User: A tryptophan, with its broad aromatic ring, sits on a beta strand in this site on the iron-sulfur cluster assembly protein CyaY from Sutterellaceae. I have a 94-residue minibinder for it.

Target: MTETEFLEASEALMQQVENAVDAAELDVECDRTGNVLTIEADSGEQIVINRHTPTQQMWLATRKGGLHFENSDGKWRNTRDGTTFESALQAALNFVCEEDVSFSLD

Starting binder: QKELSLEELEKKIEELAKKIAEDFQTFLKLLKIFFKMIKKYKKGKNGPGHSAYDMLLQMPMIFFIMYNAETQFFEMISLAIELMKALAELKKQQ

The two are predicted to dock like this:
Amino acid sequence: MTETEFLEASEALMQQVENAVDAAELDVECDRTGNVLTIEADSGEQIVINRHTPTQQMWLATRKGGLHFENSDGKWRNTRDGTTFESALQAALNFVCEEDVSFSLD
Amino acid sequence: QKELSLEELEKKIEELAKKIAEDFQTFLKLLKIFFKMIKKYKKGKNGPGHSAYDMLLQMPMIFFIMYNAETQFFEMISLAIELMKALAELKKQQ
Repeated sequence: MTETEFLEASEALMQQVENAVDAAELDVECDRTGNVLTIEADSGEQIVINRHTPTQQMWLATRKGGLHFENSDGKWRNTRDGTTFESALQAALNFVCEEDVSFSLD
Repeated sequence: QKELSLEELEKKIEELAKKIAEDFQTFLKLLKIFFKMIKKYKKGKNGPGHSAYDMLLQMPMIFFIMYNAETQFFEMISLAIELMKALAELKKQQ
């Protein structure tokens, strides 16, 4: 994946996340600063998502630890187990919101 | 071996400076998140979940954020070295 392709795909993903969180009307604060997107729930738990340019990956962190996602054929998949970014974000949102939340990246 | 025109070299310098600035912004944001997490677990200002045990539960995230910040800093240093080489090449061509 070229640097340009990575920057375009990762920007699209970050915008999709911001839009999906807003559209789902979740009880969270979503803040973006450049390459870093934070989602904070009322509990004070947060999700930190960032465009990790050194590795051309998307990184996702919660209290449970950190996950790395690489783009392969237009899909963002966990480098260890191949789970999708959307699935991981759903799990992260359920965790920080302490309930099963309804959201979709599309 | 890769000899760039003056115009290409100036464009490369601008792109490197932009990437360095972006890495620094990312580094600073990650540091801010790290210090916010540390401050949250200080005496007296957190809700019921601020105990030393809760801080230990946050340690995987804290270490991941620190590692992430370190990688951004090292990329910034690597880009700064490339920028210095490009600036030296620009001066040589003038």

How do they meet?

Advisor: All structures and binding changes here are computed predictions, not measurements. That tryptophan is the target's Trp59. Binder helix 2 lies across it and nearby Ala61, reaching Arg63 at one end and Pro54 at the other. Helix 1 runs past the target's Asp31, Val36 and Glu40. Each variant is compared with the reference, the best design so far, initially your starting binder.

User: How would you describe the impact of E22R+K29H+Q58L+P60V on binding?

Advisor: Strongly negative, most likely; no reliable binding arrangement emerges. In the reference, binder Lys29 forms a salt bridge with the target's Asp31, and Gln58 hydrogen-bonds to the target's Glu45. Mostly neutral histidine and nonpolar leucine are poor replacements for those roles, while Glu22 and Pro60 only graze the target. No single substitution can be blamed.

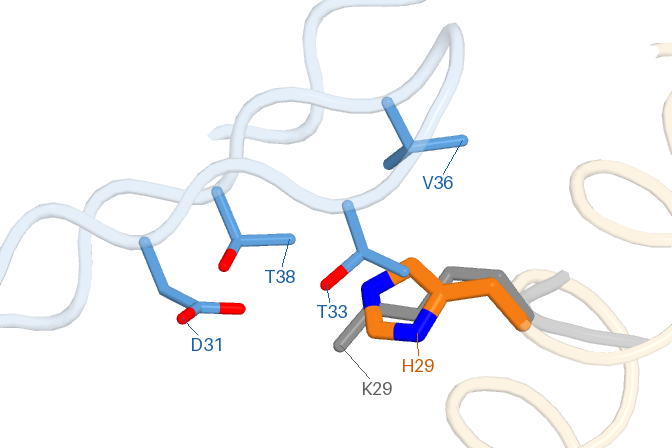
K29H near the target's Asp31, Thr33, Val36 and Thr38, with the old side chain gray, the new one orange and target residues blue. These views use one predicted model apiece and draw its polar contacts as dashes; a bond that most other predictions lack is treated as absent in the text.

User: My colleague thinks Q72N binds more poorly than the reference. Is that true?

Advisor: Yes, the prediction is far poorer, with no dependable docking. Binder Gln72, on helix 2, rests against the target's Pro54. Asparagine keeps the amide but is one carbon shorter, so reach may matter, although that modest contact hardly explains so large a drop.

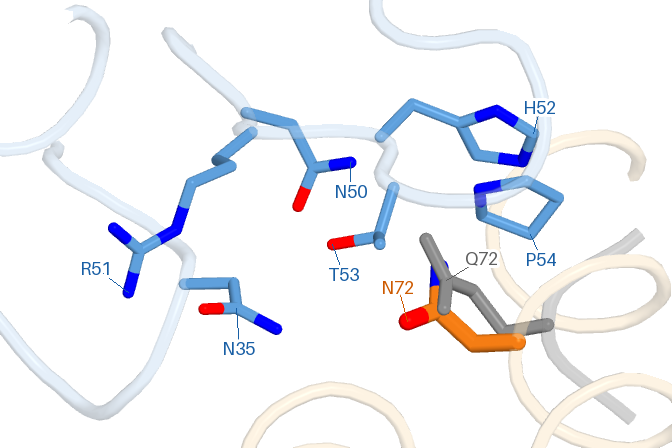
Q72N beside the target's Asn35, Asn50 and Pro54.

User: Is E22F+P60K+M61Y+F64Y worth pursuing for binding?

Advisor: No, it is predicted to bind much worse, and its placement is uncertain. In the reference, binder Met61 stretches from the target's Val48 to Arg63, and Phe64 nestles among Trp59, Ala61, Gly66 and His68. Tyrosines may crowd these spots or bury unpartnered hydroxyls, but the peripheral substitutions at 22 and 60 could contribute too.

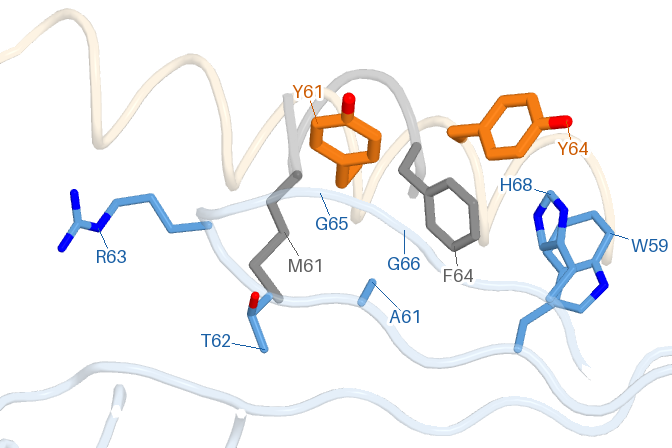
M61Y and F64Y around the target's Trp59, Ala61, Arg63 and His68.

User: Claim: T26G+Q58E+N68M+T71A and the reference bind about equally. True or false?

Advisor: False; the variant is predicted to bind better. Binder Asn68 hydrogen-bonds to the target's Asn50 and touches Trp59, whereas Met68 spreads over Val48, Asn50, Trp59, Leu60 and Ala61. A flexible, nonpolar chain plausibly suits this largely hydrophobic patch. Binder Ala71 trades threonine's hydrogen bond to His52 for contact with Trp59, and Gln72 now hydrogen-bonds to Asn50.

Binder Glu58 forms a salt bridge with the target's Arg63, though it sits near the like-charged Glu45, and Gly26 gives up threonine's hydrogen bond to Asn35. The credit belongs to the set, and all four carry forward in the new reference.

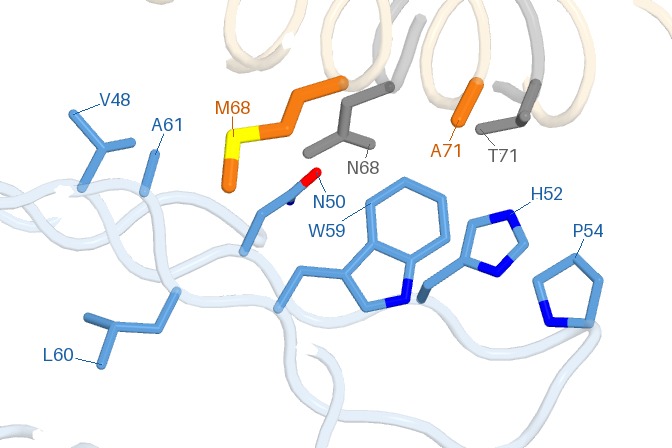
N68M and T71A by the target's Val48, Asn50, His52 and Trp59.

User: Compare L57E with the reference: which binds more tightly?

Advisor: Neither; they look equivalent in the prediction. Binder Leu57 only brushes the target's Arg63, and glutamate makes a salt bridge with it. Water may compete for that pairing, or neighbouring binder Glu58 may already supply most of the benefit. Leu57 stays.

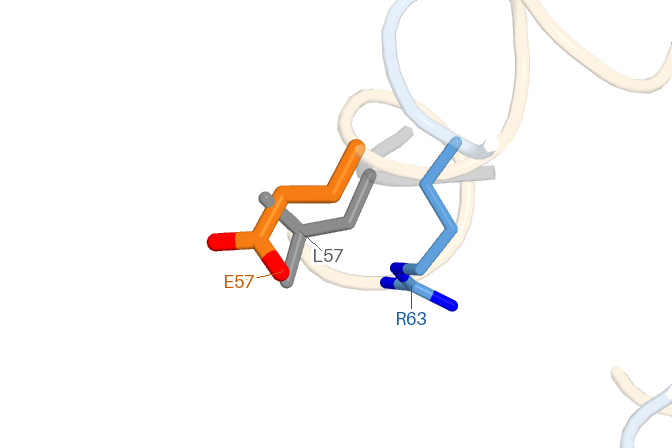
L57E next to the target's Arg63.

User: How does M61F alter the way the binder recognises the target?

Advisor: Predicted recognition worsens. Phenylalanine keeps methionine's contacts with the target's Ala61, Thr62 and Arg63 and adds Val48. However, binder Phe64 loses Trp59, and binder Met68 loses Leu60 and Ala61. The rigid ring seems to gain its own contact at the expense of its helix 2 neighbours.

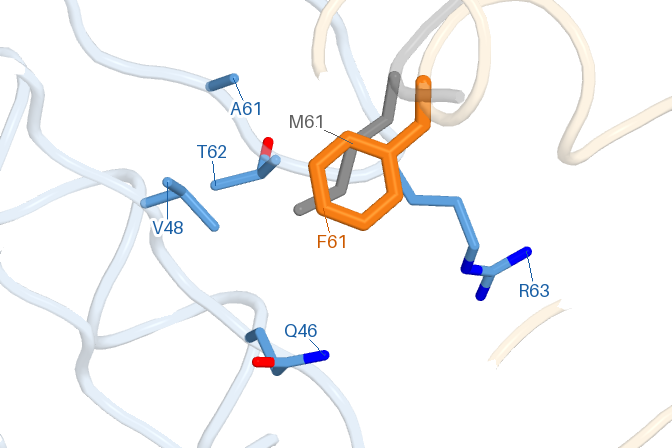
M61F among the target's Val48, Ala61, Thr62 and Arg63.

User: What impact would K36T+P60Y+M68R+E75N have on binding?

Advisor: Very negative, most likely, with no credible complex predicted. Arginine would bring a charge to the hydrophobic patch that binder Met68 covers, and threonine cannot keep binder Lys36's salt bridge to the target's Glu40. Binder Pro60 and Glu75 make only faint contact. The charge at 68 is a reasonable suspect, but it is not isolated.

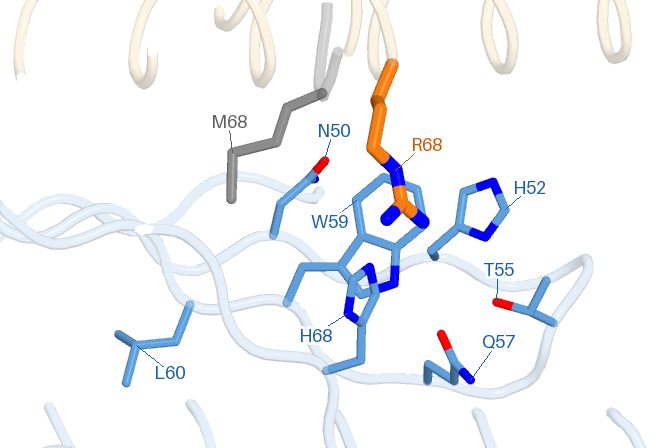
M68R, laid onto the reference's pose, near the target's Asn50, His52 and Trp59.

User: Is my colleague right that E22H+L30E+M61Q+F64V binds more poorly than the reference?

Advisor: Yes, much more poorly by prediction, without a trustworthy fit. Binder Leu30, which leans on the target's Val36, becomes charged. Met61 turns polar, and Phe64 shrinks to a side chain unlikely to span the target's Trp59 and His68. Binder Glu22 only skims Gly34, so the combined loss of nonpolar surface is the likelier cause.

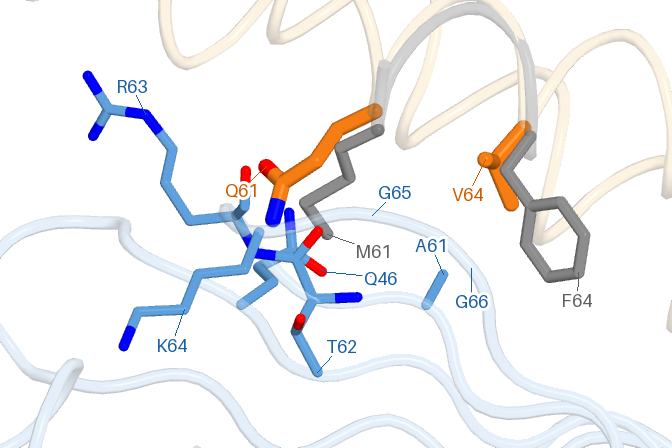
F64V and M61Q, laid onto the reference's pose, by the target's Ala61, Arg63 and Gly66.

User: Does E22I+Q25H+L57F+Y67Q merit pursuing for binding?

Advisor: No, it is expected to bind worse. Binder Ile22 settles against the target's Gly34, while His25 and Phe57 remain as marginal as their predecessors. Binder Tyr67 lies against Trp59, which glutamine scarcely reaches, and Met68 loses Ala61. Thinner coverage around the tryptophan may outweigh the gain at the edge.

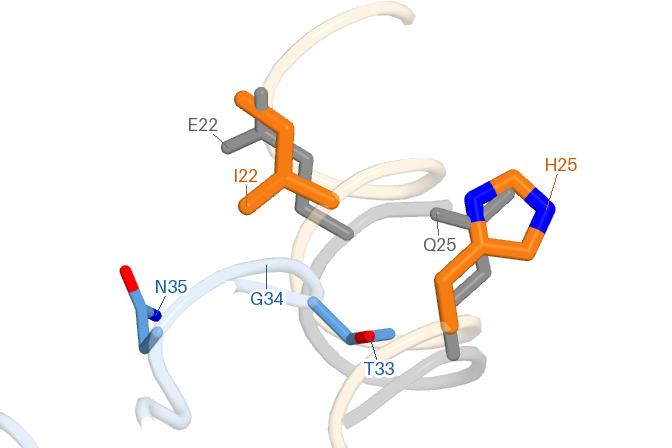
E22I and Q25H alongside the target's Thr33, Gly34 and Asn35.

User: True or false: K36T+F64L+I65V+E75S and the reference bind about equally?

Advisor: False; modelled binding is worse. Binder Thr36 loses lysine's salt bridge to the target's Glu40. Leu64 contacts Ala61, Gly65 and Gly66 but misses Trp59 and His68, which phenylalanine reaches. Binder Val65 lets go of Val48, while Ser75 meets Pro54. Shorter side chains appear to leave the surface less well covered, though their separate costs are unclear.

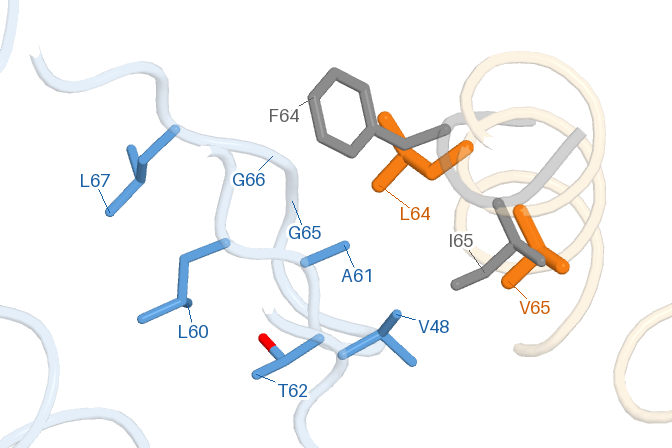
F64L and I65V near the target's Val48, Ala61, Gly65 and Gly66.

User: Which binds more tightly, L30Y or the reference?

Advisor: The reference, by a wide predicted margin; the variant finds no convincing position. Binder Leu30, on helix 1, makes a compact nonpolar contact with the target's Val36. Tyrosine is longer and has a polar tip, so it probably fits poorly there or disturbs the binder's own helices.

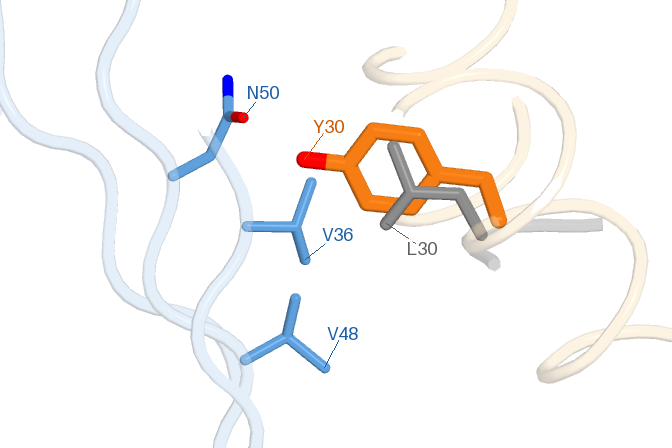
L30Y facing the target's Val36, Val48 and Asn50.

User: How does I65V alone affect recognition?

Advisor: Predicted recognition is essentially unchanged. Binder Ile65 rests on the target's Val48, and valine, one carbon smaller, only grazes Val48 and Ala61. Binder Ile33 moves against Val48, perhaps compensating. This suggests that the earlier variant containing I65V owes its decline mainly to the other substitutions or their combination. Ile65 stays.

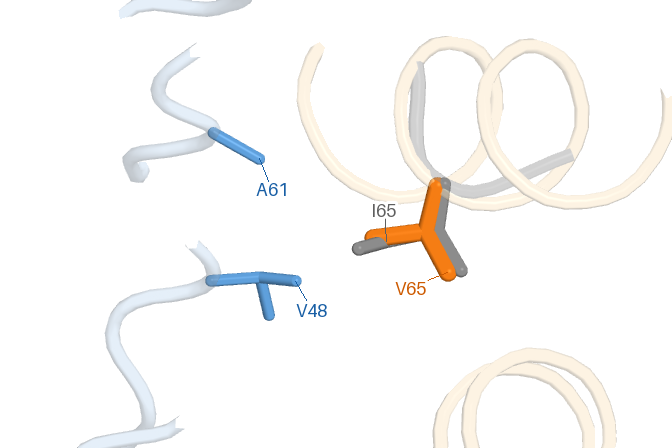
I65V beside the target's Val48 and Ala61.

User: How would you describe the impact of K29R+M61F+F64D+Y67T?

Advisor: Negative for binding, most likely. Binder Arg29 keeps the salt bridge to the target's Asp31 and hydrogen-bonds to Thr38, and Thr67 still meets Trp59. Binder Asp64 hydrogen-bonds to the backbone of Gly66 but abandons Trp59 and His68. Phe61 again adds Val48 while Met68 loses Leu60 and Ala61. Since M61F is unfavorable alone, the decline cannot simply be assigned to the aspartate.

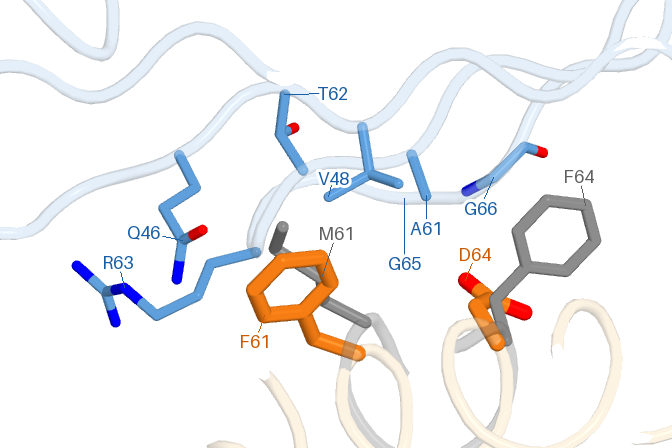
M61F and F64D by the target's Val48, Ala61, Arg63 and Gly66.

User: My colleague expects L30R+I33T+M61F+Q72M to bind more poorly than the reference. Your opinion?

Advisor: The prediction agrees: far more poorly, with no well-defined complex. Arginine puts a charge where binder Leu30 meets the target's Val36, and methionine cannot reproduce binder Gln72's hydrogen bond to Asn50. Binder Ile33, lightly touching Val48, also becomes more polar. M61F alone costs less, so the other substitutions probably add to the damage.

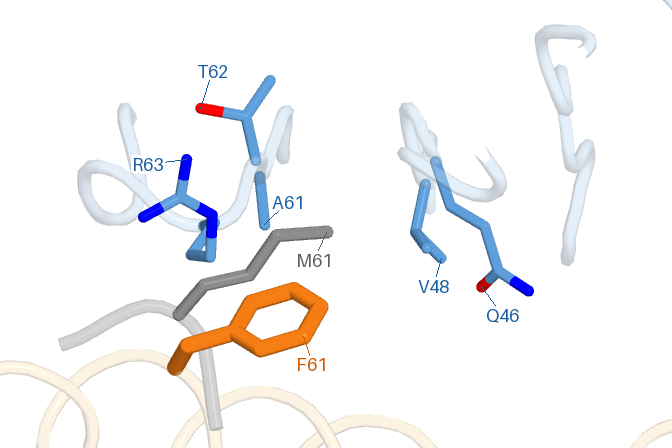
M61F near the target's Gln46, Val48, Ala61 and Arg63.

User: Is K29P+K36D+M61Q+F64H worth pursuing for binding?

Advisor: No, predicted binding is much worse, and the binder shifts on the target. Both helix 1 lysines go, along with their salt bridges to the target's Asp31 and Glu40, and proline may distort that helix. Binder Gln61 slides to the target's Lys64 and Gly65. Binder His64 hydrogen-bonds to His68 and the Gly66 backbone but leaves Trp59. These polar contacts apparently cannot make up for the losses.

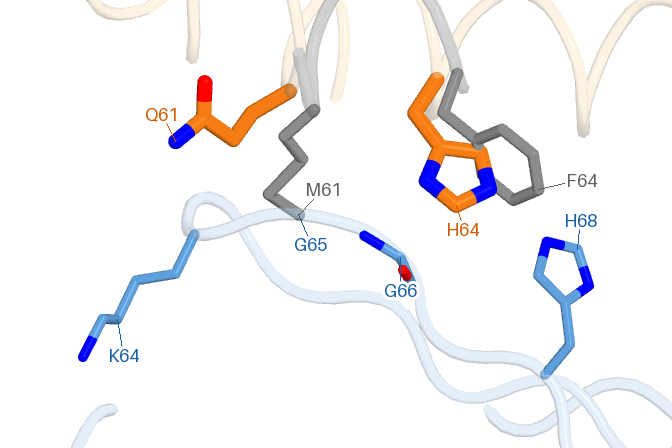
F64H and M61Q, with the old binder laid onto the new pose, near the target's Lys64, Gly65, Gly66 and His68.

User: Claim: D23N and the reference bind about equally. True or false?

Advisor: False; the variant is predicted to bind better. Binder Asp23, on helix 1, hydrogen-bonds to the target's Asn35, which asparagine merely brushes, so the local contact does not explain the gain. Elsewhere, binder Lys19 regains a salt bridge to Glu3, Glu22 meets Gly34 and Ile33 meets Val48, though Lys29 leaves Thr38. Removing a negative charge near an acidic target may help the helix settle. D23N carries forward into the reference.

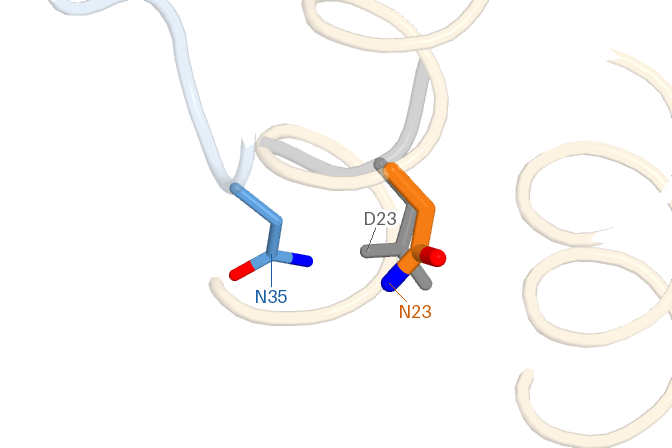
D23N next to the target's Asn35.

User: Compare E22Q+L57V+Y67D+E75P with the reference: which binds more tightly?

Advisor: The reference does, by a large predicted margin. Binder positions 22, 57 and 75 keep similar contacts with the target's Gly34, Arg63 and Pro54. However, Asp67 largely loses tyrosine's contact with Trp59, and binder Met61 loses Ala61. A carboxylate beside the tryptophan and a proline within helix 2 are both plausible causes.

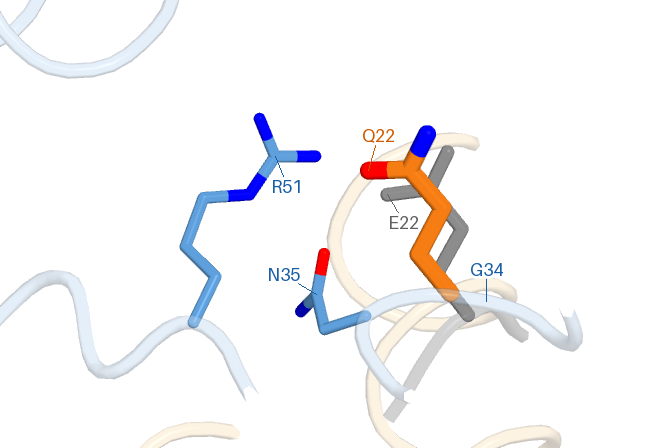
E22Q by the target's Gly34, Asn35 and Arg51.

User: Which design comes out best overall?

Advisor: The one carrying D23N+T26G+Q58E+N68M+T71A, which has a confidently modelled interface and is predicted to bind better than the starting binder.

Final binder: QKELSLEELEKKIEELAKKIAENFQGFLKLLKIFFKMIKKYKKGKNGPGHSAYDMLLEMPMIFFIMYMAEAQFFEMISLAIELMKALAELKKQQ

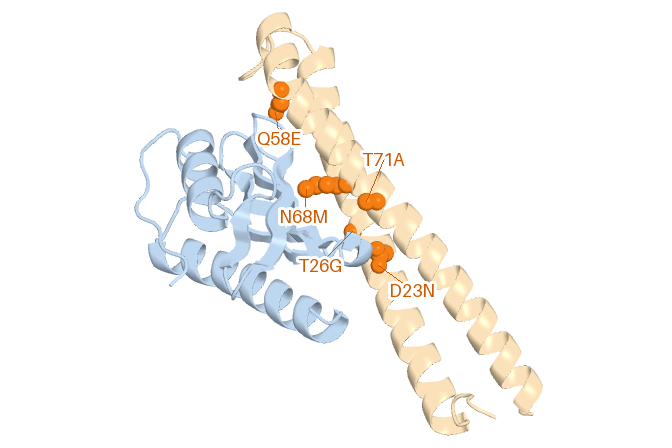
The whole final complex, with the target pale blue, the binder pale orange and side chains that differ from the start as orange spheres.

User: So what does this target want from a binder?

Advisor: The predictions favor nonpolar coverage of the target's Val48, Trp59 and Ala61 by helix 2: flexible methionines at binder positions 61 and 68, phenylalanine at 64, tyrosine at 67 and a small alanine at 71. Isoleucine and valine both serve at 65. Of these, only 61 and 65 are tested singly, so the rest is inferred from combinations.

Around that core, they favor leucine at binder position 30 against the target's Val36, glutamine at 72 within reach of Asn50, and neutral asparagine over aspartate at 23. The best design also pairs binder Lys19, Lys29, Lys36 and Lys40 with the target's Glu3, Asp31, Glu40 and Glu45.

They argue against aromatic rings at binder positions 30 and 61 and against shortening Gln72. Less certainly, they disfavor charged or polar replacements in the core and prolines within the helices. An added contact is not enough: the salt bridge from position 57 brings no predicted gain, and a larger residue at 61 appears to cost its neighbours their fit.